Biochemist: This site sets aromatic and leucine side chains among charged ones, so a partner has to cover a greasy patch without stranding the charges. What are the proteins?

Structural biologist: The target is an XRE-family helix-turn-helix transcriptional regulator from Mucilaginibacter sp. SG538B, possibly just one domain, and the binder is an 82-residue minibinder. All structures and effects here are computed, and none has been checked by experiment.

Biochemist: The target sequence is MGARKKAKPVTETEKEYFKRMGARLKFYRLLRGYTNYEAFANEFDFPRSTYGKYERGANITLLTLNRILKALEVEYDEFHSGLNSDSSD

The starting binder is SEEIEERTLRKLKELAKRTDNDEDILTAIEVFFEMFGYDAMSEKFAEELSKHLSPEGQEKLKAILKEYKAKAEAERAAEAAQ

The first candidate mutates the binder's first helix with K11W+L15I. What does it do?

Structural biologist: Lys11 rests on target Leu31, and Leu15 on target Leu30. The candidate ranks lower. Both replacements keep those partners, but binder Arg18 loses its hydrogen bond to the target's Leu30 backbone, and binder Glu34 its salt bridge to target Arg24. The new shapes may seat the helix less well.

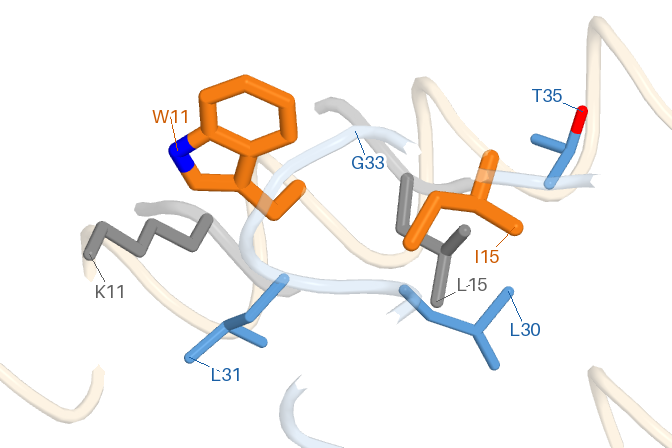
K11W+L15I near target Leu30 and Leu31, with old side chains gray, new ones orange and target residues blue. Throughout, dashed lines are the polar contacts of just the one model drawn; the discussion ignores those that don't recur across predictions.

Biochemist: What about T8L?

Structural biologist: Thr8 only grazes target Phe27 and Leu31. The mutation is expected to enhance affinity, and this becomes the parent sequence, the best so far. Leucine packs against target Phe27 and Tyr28, probably burying more hydrophobic surface. Binder Ile4 and Arg7 also engage target Glu78, the arginine through a salt bridge.

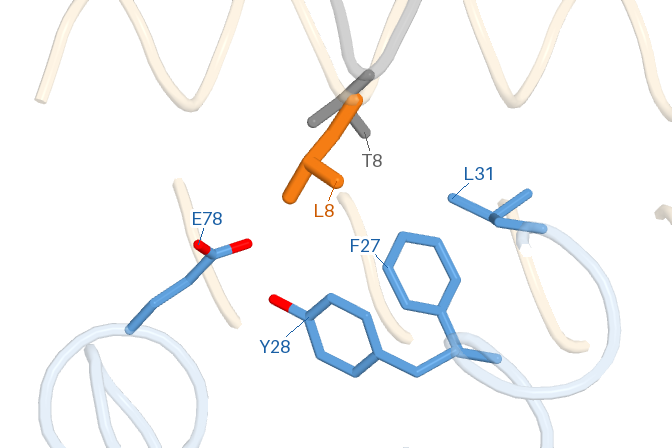
T8L beside target Phe27, Tyr28 and Leu31.

Biochemist: And K11Y+E34L?

Structural biologist: Lys11 lies against target Leu31, while Glu34, on the binder's second helix, pairs with target Arg20. This is a far poorer predicted binder. No reliable pose emerges, so contacts cannot tell us which mutation is responsible.

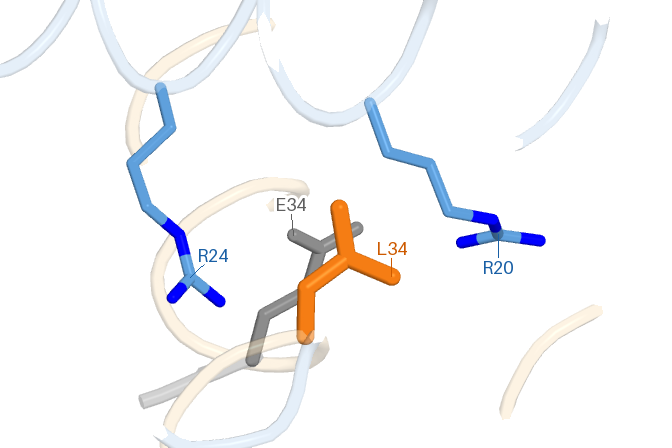
E34L with target Arg20 and Arg24.

Biochemist: How does L8T+T27S compare?

Structural biologist: Leu8 covers target Phe27 and Tyr28, and Thr27 touches target Lys26. The pair is predicted to be neutral, so the parent sequence stays. Thr8 keeps Phe27 but not Tyr28, and Ser27 hardly reaches the target. The contacts don't explain why giving up leucine costs nothing apparent here.

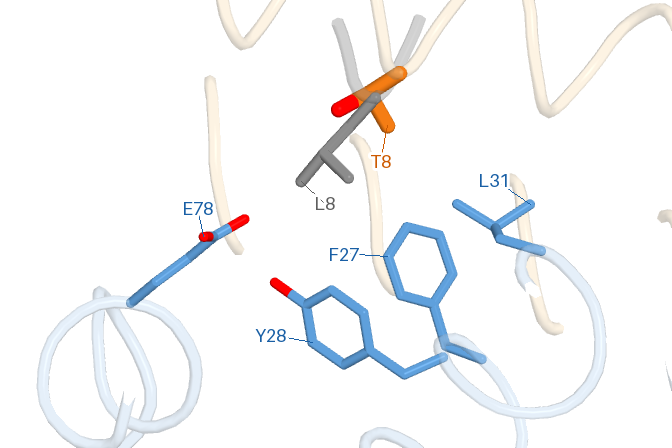
L8T near target Phe27 and Tyr28.

Biochemist: Next is F32M+E34R+M35R.

Structural biologist: Phe32 skims target Phe27, Glu34 pairs with target Arg20, and Met35 leans on target Arg24. The combination is predicted to impair binding severely. Met32 packs on Phe27, and Arg34 and Arg35 form salt bridges with target Asp86 and Glu78, respectively. However, they also sit near Arg20 and Arg24, and repulsion may outweigh those gains.

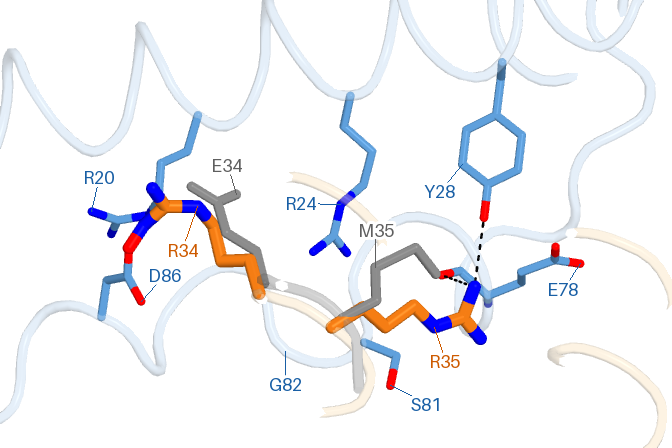
E34R+M35R among target Arg20, Arg24, Glu78 and Asp86.

Biochemist: What happens with V31Q?

Structural biologist: Val31 nestles against target Ala23, Arg24 and Phe27. The candidate ranks about level and is not kept. Glutamine preserves that packing and hydrogen-bonds to Arg24, perhaps just repaying the cost of partly burying an amide.

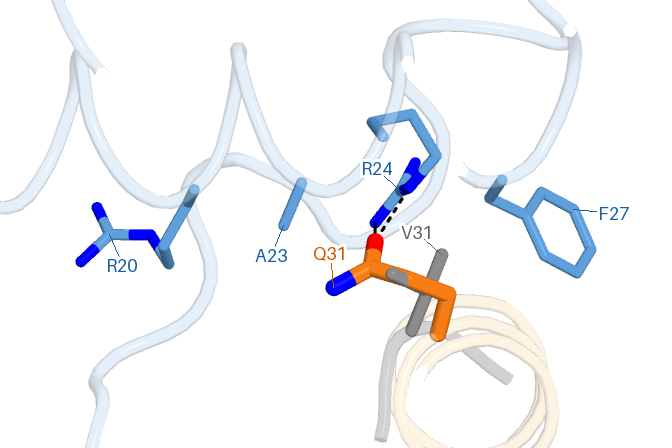
V31Q beside target Ala23, Arg24 and Phe27.

Biochemist: And A28E+E34R?

Structural biologist: Ala28 sits on target Phe27, and Glu34 bridges to target Arg20. These mutations are expected to reduce affinity sharply, and no dependable pose remains. A carboxylate against an aromatic face could be costly, as could arginine facing arginine, but neither is isolated.

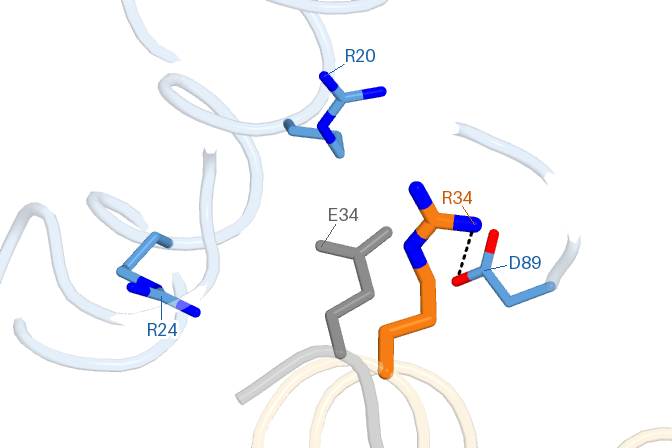
E34R near target Arg20 and Arg24.

Biochemist: What about E34F alone?

Structural biologist: It removes that same salt bridge to target Arg20 and is predicted to be neutral, leaving the parent sequence in place. Phenylalanine still packs on Arg20, so either the bridge contributes little or the ring compensates.

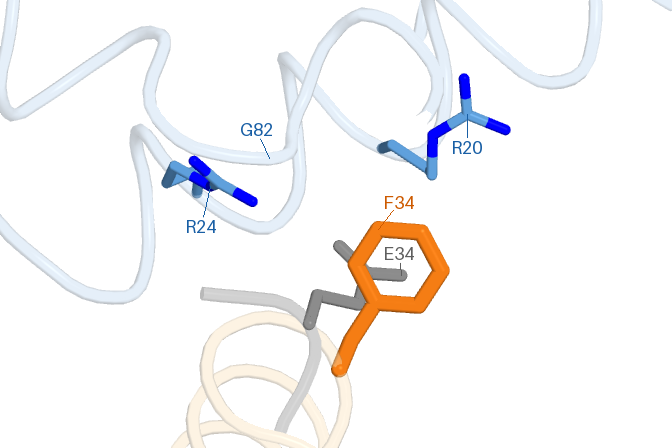
E34F beside target Arg20 and Arg24.

Biochemist: Now D24I+A28S.

Structural biologist: Asp24 pairs with target Lys26 and touches target Leu30, while Ala28 contacts target Phe27. This is a better predicted binder and becomes the parent sequence. The pose shifts: Ile24 reaches the target's loop at Gly33 and Thr35, and Ser28 only brushes Phe27 and Leu30. Binder Thr27 now meets Leu30, and binder Val31 trades target Arg24 for Lys26. The new packing may outweigh the lost salt bridge, though neither mutation can take sole credit.

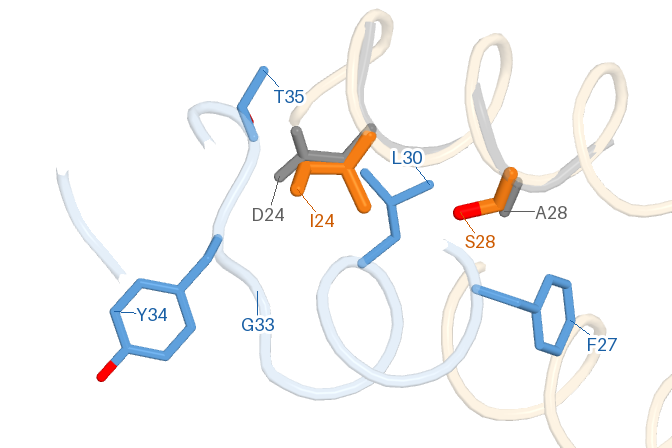
D24I+A28S near target Phe27, Leu30, Gly33 and Thr35, with the old binder laid onto the new pose.

Biochemist: What does L8N+K11R+F32P do?

Structural biologist: Leu8 contacts target Phe27 and Tyr28, Lys11 target Leu31, and Phe32 now packs on Phe27. The candidate ranks much lower, without a credible pose. Asparagine removes hydrophobic cover, and proline probably disrupts the second helix.

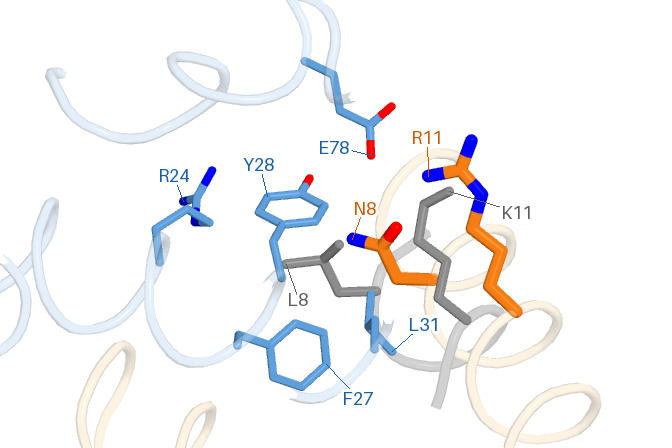
L8N and K11R near target Phe27, Tyr28 and Leu31, with the variant laid onto the earlier pose.

Biochemist: And V31Q on this parent sequence?

Structural biologist: Here Val31 lies against target Ala23, Lys26 and Phe27. The mutation is predicted to be strongly deleterious. Glutamine retains only Phe27 and makes no hydrogen bond to target Arg24, while binder Ile24 loses target Gly33. The shifted pose apparently leaves the amide without a partner.

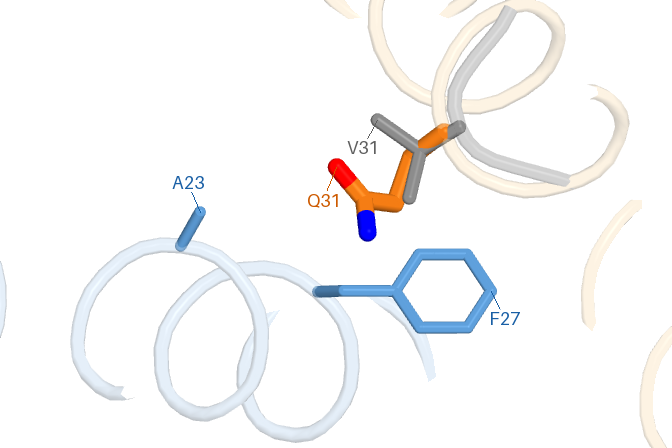
V31Q by target Ala23 and Phe27, with the old binder laid onto the new pose.

Biochemist: How about F36N?

Structural biologist: Phe36 makes only glancing contact with target Arg24. Even so, the candidate is a much poorer predicted binder. Asparagine finds no lasting partner, binder Leu8 loses target Tyr28, and binder Phe32 loses target Phe27. Phe36 may therefore brace the residues that form the interface.

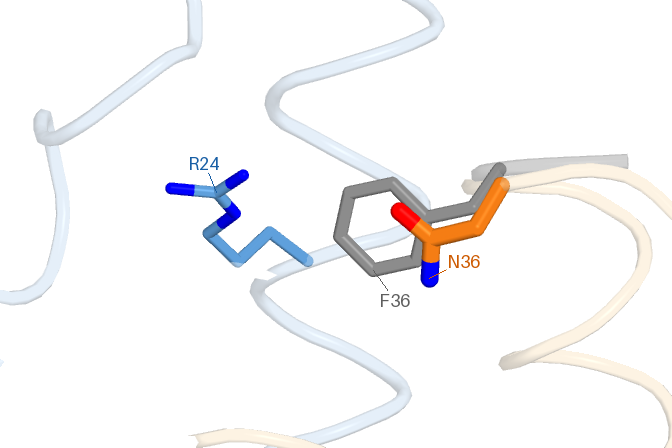
F36N near target Arg24.

Biochemist: Then L8P+K11E+F32W?

Structural biologist: Leu8, Lys11 and Phe32 together cover target Phe27, Tyr28 and Leu31. Replacing them is expected to reduce affinity greatly, and the pose becomes uncertain. Proline in the first helix is a plausible cause, although the added charge and bulk could contribute.

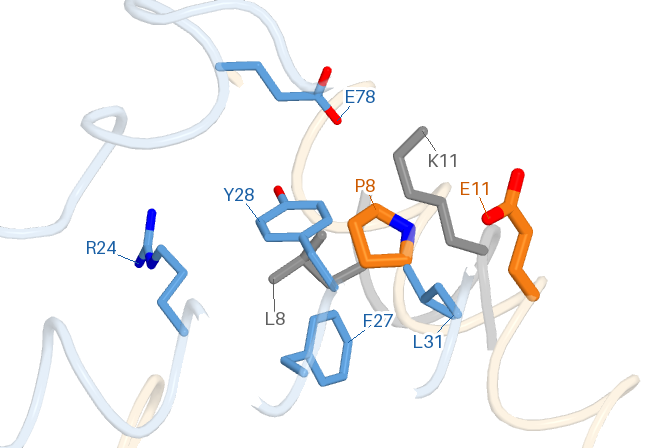
L8P and K11E near target Phe27, Tyr28 and Leu31.

Biochemist: What does L8T+T27S do in this background?

Structural biologist: Leu8 still contacts target Phe27 and Tyr28, but Thr27 now rests on target Leu30. This time the pair ranks far lower, with no trustworthy pose. The shifted arrangement may depend more heavily on one or both side chains.

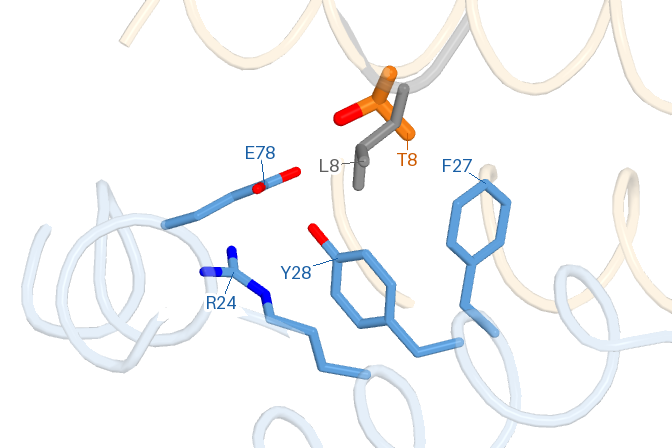
L8T beside target Phe27 and Tyr28.

Biochemist: And I4H?

Structural biologist: Ile4 touches target Ser81. The mutation is predicted to impair binding markedly. Histidine keeps that contact and even hydrogen-bonds to the Ser81 backbone, so the contacts offer no clear explanation.

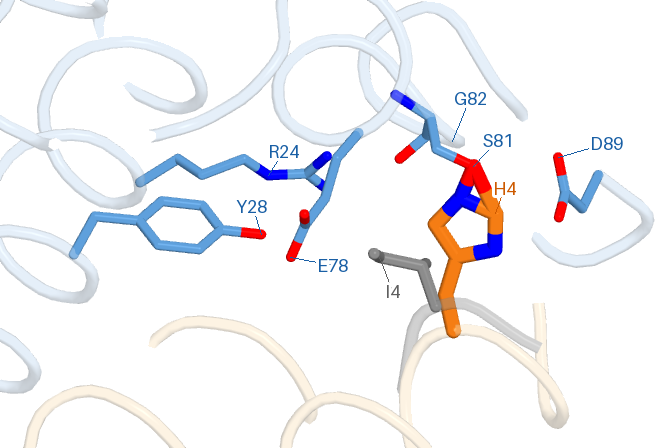
I4H near target Glu78, Ser81 and Gly82.

Biochemist: What about V31W?

Structural biologist: Val31 fits among target Ala23, Lys26 and Phe27. Tryptophan there is predicted to be highly deleterious and gives no convincing pose. Its indole is probably too large for the space against the target helix.

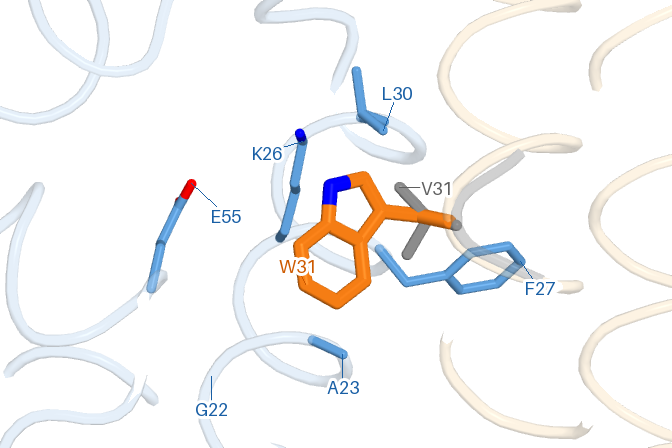
V31W by target Ala23, Lys26 and Phe27, with the variant laid onto the earlier pose.

Biochemist: How does K11N+E23A fare?

Structural biologist: Lys11 contacts target Leu31, and Glu23 target Thr35. The candidate ranks far lower. Asn11 still touches Leu31, but Ala23 has no stable contact. Either shortening could matter, since asparagine lacks lysine's long aliphatic stem and alanine falls short of the loop.

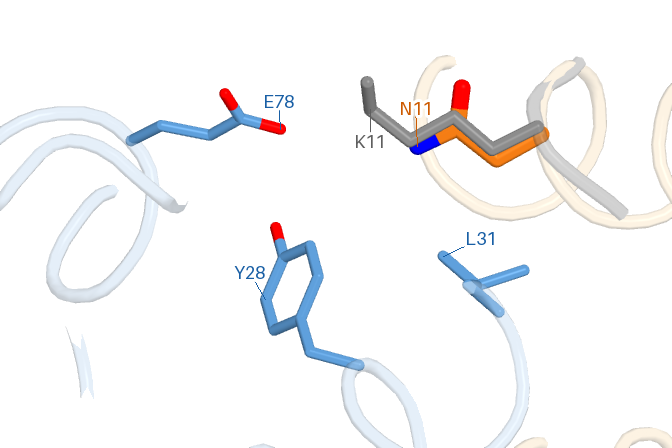
K11N near target Tyr28 and Leu31.

Biochemist: And I24D+V31Q+E34D?

Structural biologist: Ile24 lies on target Gly33 and Thr35, Val31 on target Ala23, Lys26 and Phe27, and Glu34 has no consistent partner. The combination is predicted to improve binding and is kept. The pose moves again. Asp24 regains its salt bridge to Lys26, Gln31 packs on Ala23 and Phe27 and hydrogen-bonds to target Arg24, and Asp34 scarcely touches the target. Binder Leu15 and Arg18 return to target Leu30, and binder Ser28 settles on Phe27. Asp24 may restore a pose that suits glutamine, but the three contributions cannot be separated.

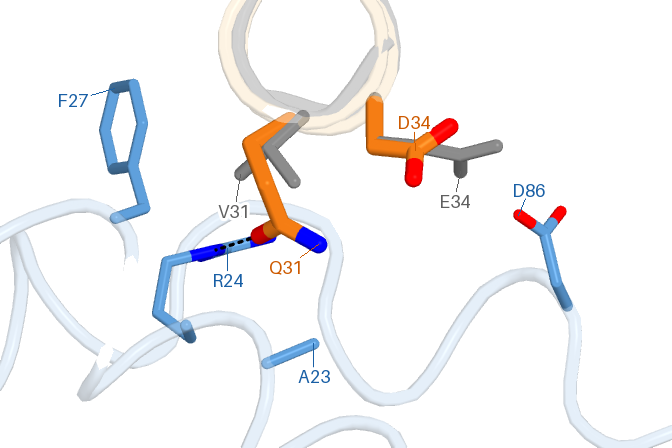
V31Q and E34D near target Ala23, Arg24 and Phe27, with the old binder laid onto the new pose.

Biochemist: Which design is best overall?

Structural biologist: That last candidate, which carries T8L+A28S+V31Q+E34D relative to the start. It is a far better predicted binder than the starting design, with a confidently modelled interface.

Its sequence is SEEIEERLLRKLKELAKRTDNDEDILTSIEQFFDMFGYDAMSEKFAEELSKHLSPEGQEKLKAILKEYKAKAEAERAAEAAQ

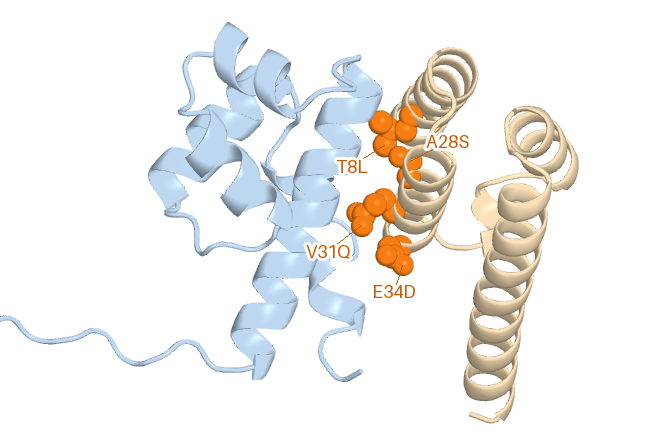
The final complex, with the target pale blue, the binder pale orange and side chains that differ from the start as orange spheres.

Biochemist: So what does this target want from a binder?

Structural biologist: The predictions favor nonpolar cover for target Leu30 and Leu31, supplied by binder Leu8, Leu15 and probably the stem of Lys11. Target Phe27 takes a small residue at binder position 28, along with Gln31 and Met35. Polar partners line the edges: binder Arg7 for target Glu78, Asp24 for target Lys26, Arg18 for the target's Leu30 backbone, and Gln31 for target Arg24. That glutamine seems suitable only in a pose where it reaches the arginine, while position 34 needs no salt bridge.

They also favor keeping binder Ile4 and Phe36, and avoiding tryptophan at position 31. Judging from combined mutations alone, they argue against helix prolines, arginines facing target Arg20 and Arg24, a carboxylate against target Phe27, and replacing binder Lys11.